User: How does a small binder grip a helical surface where exposed hydrophobic side chains lie between charged and polar ones? The target is a Roadblock/LAMTOR2 domain-containing protein from Nitrososphaera.

Target sequence: MLADTLLKEIMDANEHVVAALFIEDGQLTIWRGRDDVALPPENKVKDLLFQRLLINALLSAKKEYTGKLHFDLTRYDLIDMVHFGWVRAEKEVILLIIMLKSTNVLAEIEKFQTLISQWKSLSDV

Starting 67-residue minibinder: MSVEEQRKEIIRLVKELKKAEPGDPNADKIAQEAVDALKEYAKDQGKEDNANLKYILLLLESFKFIV

Folding the sequences together gives this model.
Amino acid sequence: MLADTLLKEIMDANEHVVAALFIEDGQLTIWRGRDDVALPPENKVKDLLFQRLLINALLSAKKEYTGKLHFDLTRYDLIDMVHFGWVRAEKEVILLIIMLKSTNVLAEIEKFQTLISQWKSLSDV
Amino acid sequence: MSVEEQRKEIIRLVKELKKAEPGDPNADKIAQEAVDALKEYAKDQGKEDNANLKYILLLLESFKFIV
């Protein structure tokens, strides 16, 4: 399955989603956003992706004690950032969802997890 | 060393740390190397007060103290 298909499904499933970014080994592979959304300058994006790669890797590095990392939610005044991470073709993949805050973000995260799982199962066939 | 080379080296160290078995004495060494490299990166980039880099440093340091 193409990464773009997953991003389209994420964008279509939830009106609060502002942007979705598919990141491989800290490099932006593809992204989708609302029509009026632009990414910050390239150097700021690269630094942000580097930082998020490290955070995800470190949060998932002690599975023997914590179990598998399912998601990471960072809540700001204006937005939520939700991160999902996995390994695909020996690359560390991060899916970053930037969204407006909602009162039931955990339910929205569960729906995103379902979409990701369905997408992965079609890719592994 | 370029910023891209610094990032690649730090990523390499963190990937090695992720692979380390619990109780591996090399994990403490790898974690310290990553801390030192990340501190130098933050200094070189003028980001010593950056919240995410501080959080990453905290996570790296915690590797040394978790059983």

Model: It has to cover the greasy patch while giving the polar rim suitable partners. Here, binder helices 1 and 3 lie across target F50, L54, I55 and L58, helix 2 also reaches F50, and salt bridges form with target residues including K46, D47 and E92. All structures and outcomes here are computed predictions, unconfirmed by experiment.

User: Taking the starting binder as the incumbent, what does R7A/I11M/Y41N do?

Model: The mutant ranks far worse and has no reliable pose. All three original side chains touch target F50, while R7 and Y41 also bond to target D47. Stripping that cluster probably hurts, though no single substitution can be blamed.

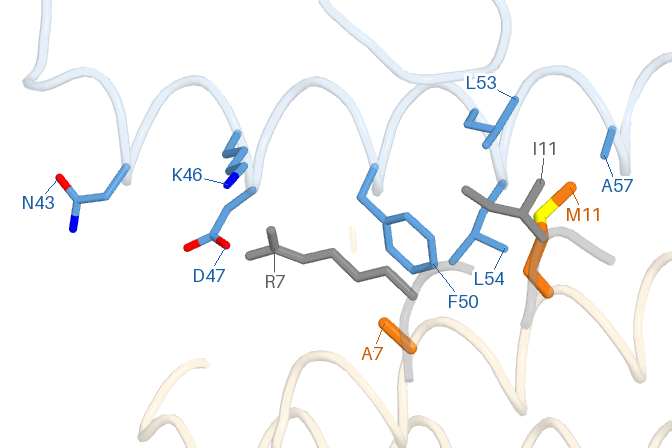
Binder I11M and R7A near target D47, F50 and L53, with old side chains gray, new ones orange and target residues blue. Each close-up shows one of several predicted models, with close polar atoms joined by dashes; the text follows the consensus of the predictions, so the two can differ.

User: And Y41F/L60Q/I66V?

Model: Predicted binding is much weaker, and the binder cannot be placed with confidence. F41 lacks the hydroxyl that bonds to target D47, Q60 puts a polar amide where leucine meets target L58, and V66 shortens a side chain touching target K62 and Y65.

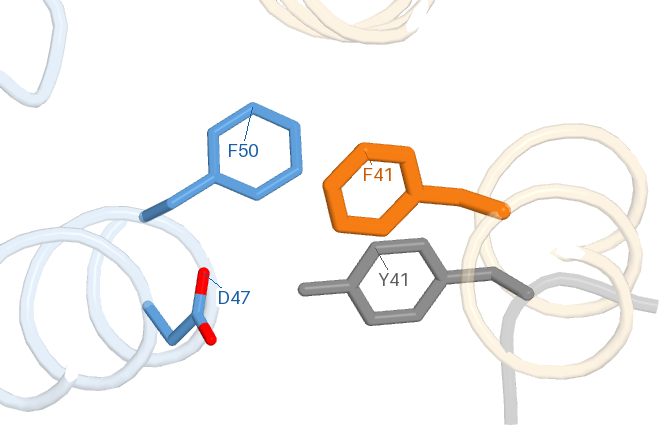
Binder Y41F beside target D47 and F50.

User: What about K15N/L17E/L59F?

Model: The calculation strongly disfavors it, leaving the pose uncertain. N15 cannot keep the salt bridge to target D25, and E17 brings charge near target L58. Binder L59 nestles against target L58 and L59, where a rigid ring may fit poorly.

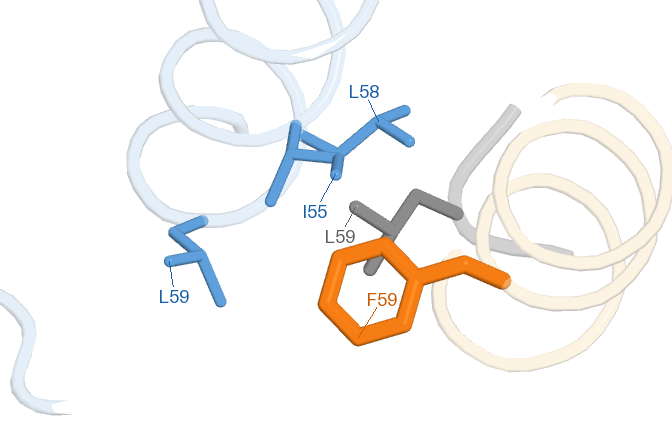
Binder L59F with target I55, L58 and L59.

User: How does R7F/K18E/Y41V fare?

Model: It ranks far worse, with no dependable docking. Binder R7 and Y41 both give up the groups that engage target D47. K18E reverses a charge paired with target E92, plausibly turning attraction into repulsion.

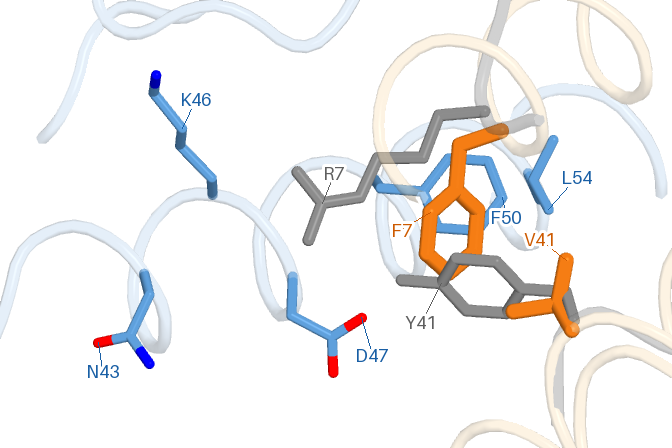
Binder R7F and Y41V, overlaid on the incumbent's pose, near target K46, D47 and F50.

User: What happens with E4Y/L53F/I66V?

Model: The ranking is essentially unchanged, so the incumbent stays. Y4 loses the salt bridge to target K46, and V66 loses steady contact. F53 still touches target Q51 and adds F50, while binder N50 and Y55 gain hydrogen bonds to target Q51 and D72. Gains may offset losses, and I66V looks an unlikely sole cause of the earlier drop.

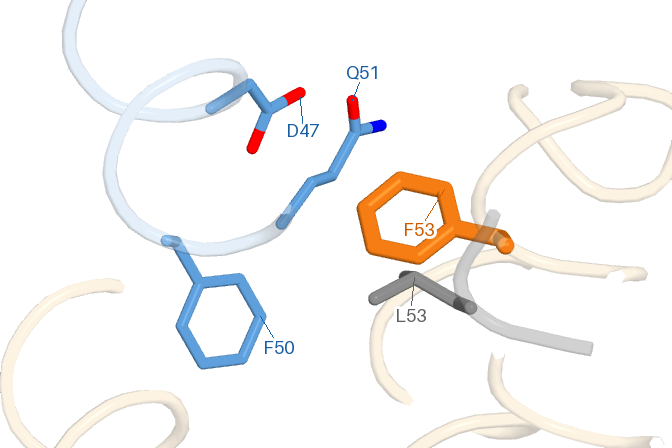
Binder L53F near target D47, F50 and Q51.

User: And K15H/N50Q/V67L?

Model: Predicted binding stays about level, and nothing is kept. H15 drops the bridge to target D25, L67 loses the backbone hydrogen bond to target Y65, and binder I66 leaves target K62. Meanwhile, the longer Q50 hydrogen-bonds to target Q51, and binder Y55 to target D72. The D25 bridge appears dispensable in this combination.

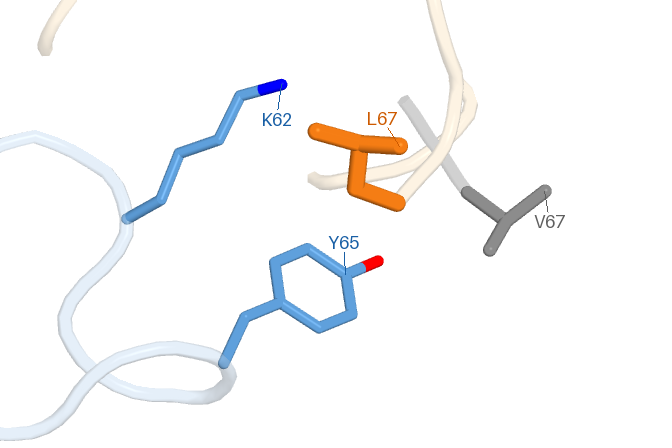
Binder V67L beside target K62 and Y65.

User: What does N52D/I56T/F63A do?

Model: It is predicted to weaken binding sharply, and no trustworthy pose emerges. Binder I56 covers target Q51, L54 and I55, and F63 covers target L58, A61 and K62, so smaller replacements probably expose much of the patch. D52 charges a position that hydrogen-bonds to target Q51, but its own effect cannot be separated.

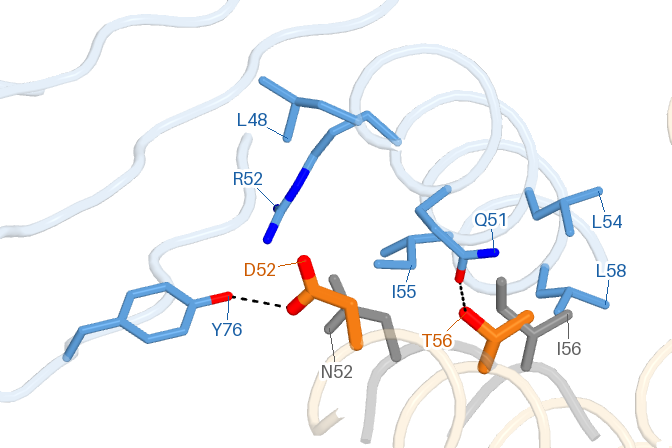
Binder N52D and I56T near target Q51, R52, L54 and I55.

User: How about I10V/K18D/L59A?

Model: This is heavily disfavored by the calculation, with the binder's placement unresolved. V10 trims a side chain resting on target F50 and L54, and A59 cuts back one on target L58 and L59. D18 puts an acid where lysine pairs with target E92. Looser packing and repulsion could both contribute.

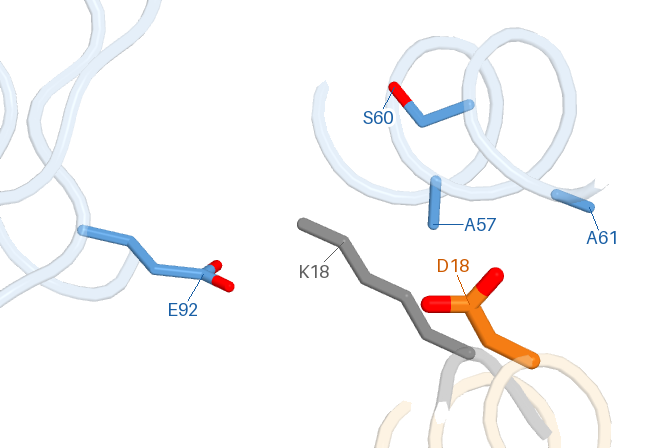
Binder K18D near target A61 and E92.

User: And K18Y/Y41H/Y55R?

Model: That mutant ranks worse. Y18 lies against target S60 and A61 but forfeits the E92 bridge. H41 only grazes target F50 and misses D47. R55 trades packing on target I55 for a salt bridge to D72 and a hydrogen bond to T74, yet sits close to the target's positive R52, which may offset those gains.

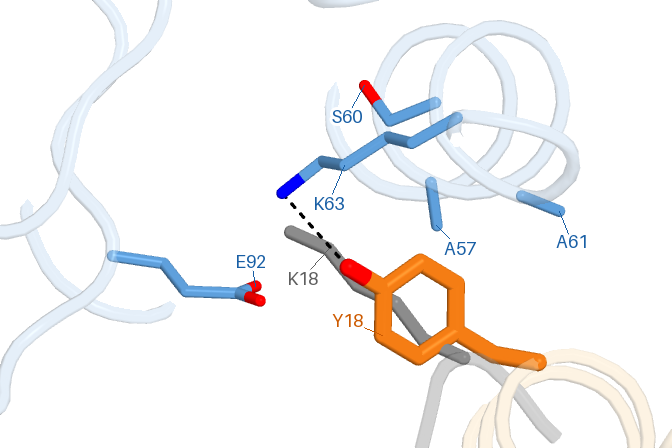
Binder K18Y near target S60, A61 and E92.

User: What comes of E4K/L59F/I66L?

Model: Predicted binding is far weaker, without a credible pose. K4 puts a positive charge where glutamate pairs with target K46, and L66 reshapes the contact with target K62 and Y65. Both mutants carrying L59F fall sharply, which casts suspicion on the ring without isolating it.

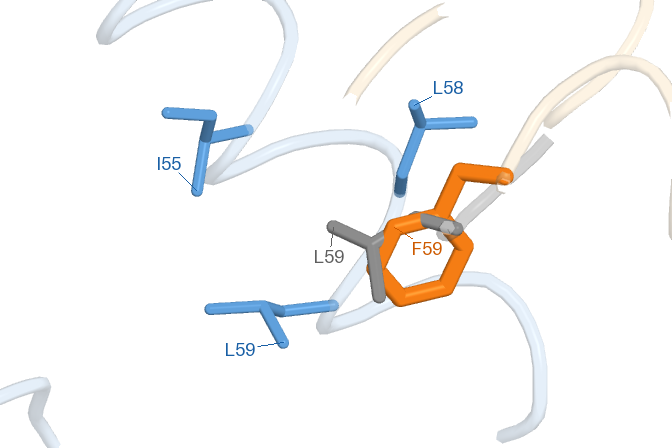
Binder L59F beside target I55, L58 and L59.

User: What about R7K/K47Q/N52D?

Model: It ranks better and becomes the incumbent. K7 retains the salt bridge to target D47 and contact with F50, while Q47 gives up its own D47 bridge. D52 swaps a hydrogen bond to target Q51 for a salt bridge to R52 and a hydrogen bond to Y76.

Elsewhere, binder Y55 bonds to target D72 and binder L59 reaches target I55, while binder E4, L38 and V67 lose their contacts. The acid's new partners plausibly help, and the earlier drop with N52D now points toward I56T or F63A.

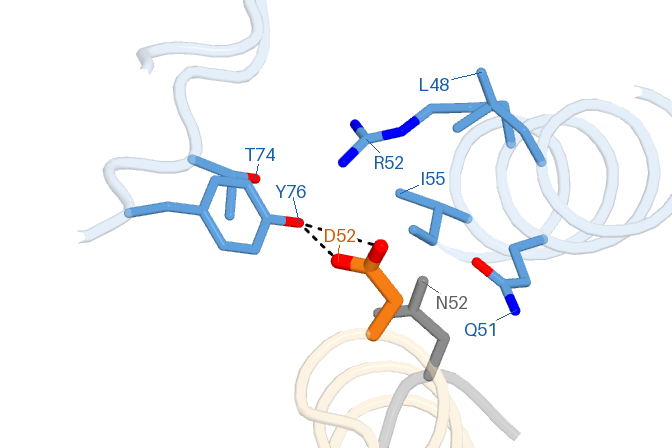
Binder N52D near target Q51, R52 and Y76.

User: From that incumbent, what does L17T/Y55M/F63V do?

Model: The calculation disfavors it by a wide margin. T17 loses only a glancing touch on target L58. M55 still meets target I55 but loses the bond to D72. V63 makes a backbone hydrogen bond to target K62 in place of the ring's broad packing on L58, A61 and K62. Binder L59 also leaves target I55, and new contacts from binder K18 and F65 apparently cannot compensate.

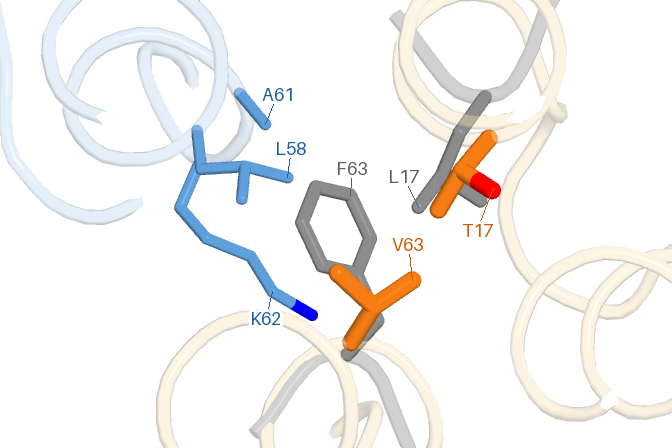
Binder F63V and L17T near target L58, A61 and K62.

User: And V14L/L53I/I66Y?

Model: Predicted binding is weaker. Each keeps its target partners: L14 has L54 and L58, I53 has Q51, and Y66 has K62 and Y65. Binder L59 loses target I55, but binder D52 and V67 gain contacts, so the contacts do not readily explain the decline.

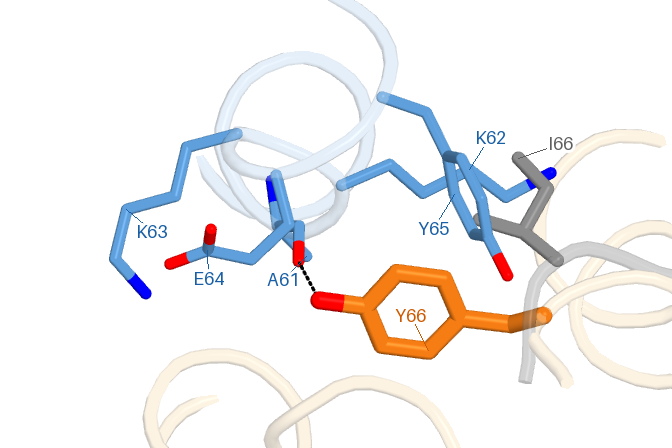
Binder I66Y beside target K62 and Y65.

User: How does A51L/D52Y/I56V do?

Model: It ranks far worse, and its pose is unreliable. Y52 removes the charge paired with target R52, and V56 shortens the side chain over target L54 and I55. Either could matter, as could the added bulk at binder position 51, which has no steady target contact in the incumbent.

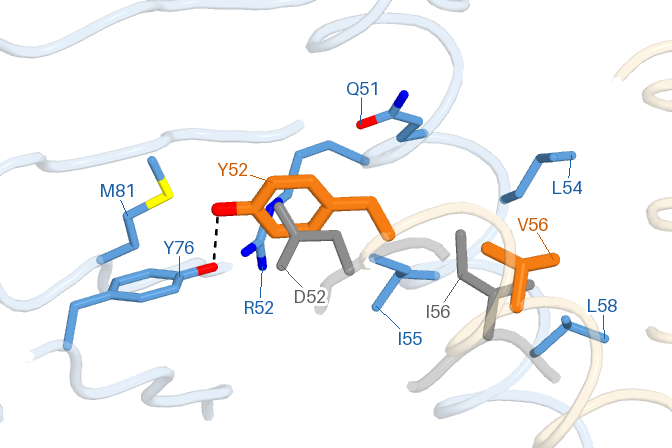
Binder D52Y and I56V near target R52, L54, I55 and Y76.

User: What about E21P/P22V/V67P?

Model: This is predicted to strengthen binding, and it takes over as the incumbent. None of the three loop positions holds steady contact beforehand. Now V22 rests against target E64 and Y65, and both P67 and binder I66 make backbone hydrogen bonds to target K62. P21 stays off the target. The prolines may stiffen the loops helpfully, though credit belongs to the set.

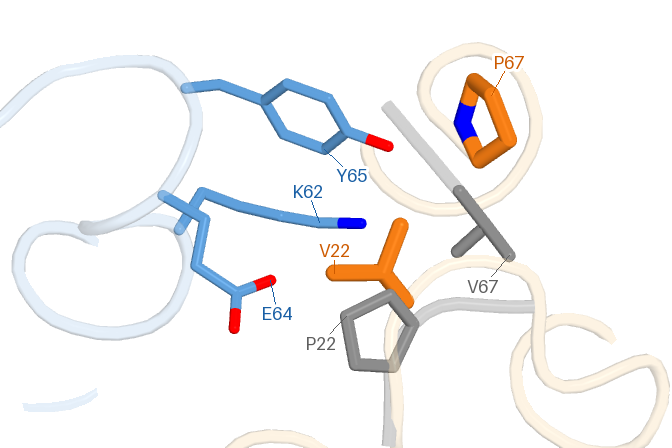
Binder P22V and V67P near target K62, E64 and Y65.

User: And I10F/K18N/I66R on that incumbent?

Model: Predicted binding becomes much weaker. F10 keeps target F50 but loses L54, N18 keeps target A61 but loses the E92 bridge, and R66 loses the backbone bond to target K62. Binder Y41 and Q47 also release target D47, and Y41 leaves F50, suggesting that the larger ring may disturb its neighbors.

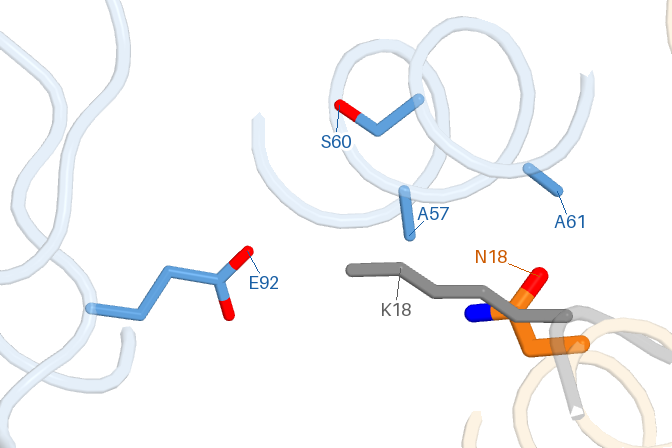
Binder K18N near target A61 and E92.

User: Which design comes out best overall?

Model: The one carrying R7K/E21P/P22V/K47Q/N52D/V67P, which ranks better than the start and has a confidently predicted interface.

Final sequence: MSVEEQKKEIIRLVKELKKAPVGDPNADKIAQEAVDALKEYAKDQGQEDNADLKYILLLLESFKFIP

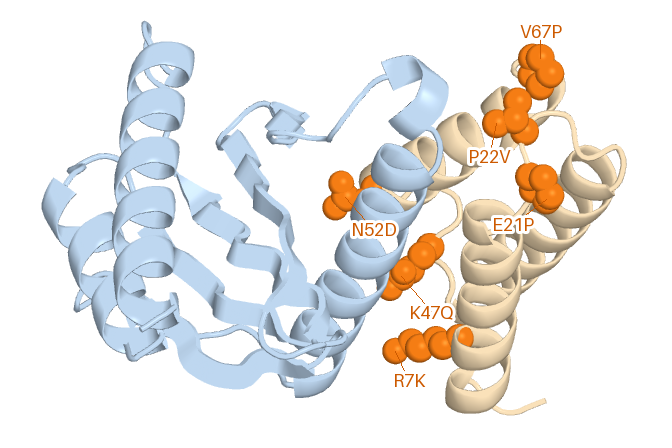
The final complex, with the target pale blue, the binder pale orange and side chains that differ from the start as orange spheres.

User: So what does this target want from a binder?

Model: The predictions favor a closely fitted hydrophobic center: binder I10, I11, V14, I56, L59 and L60 over target F50, L53, L54, I55, L58 and L59, with the ring of binder F63 spanning target L58, A61 and K62.

Around the rim, they favor complementary polar groups: a positive side chain at binder 7 and tyrosine at 41 for target D47, lysine at 18 for target E92, aspartate at 52 for target R52 and Y76, and tyrosine at 55 for target I55 and D72. In the loops, the favored design sets V22 against target E64 and Y65 and offers backbone at 66 and 67 to target K62.

They disfavor mutants that shrink binder 56, 59 or 63, put a ring at 10 or 59, replace K18 or Y41, or bring like charges together. Because substitutions always come in threes, these are patterns across mutants, and each single-position preference remains an inference.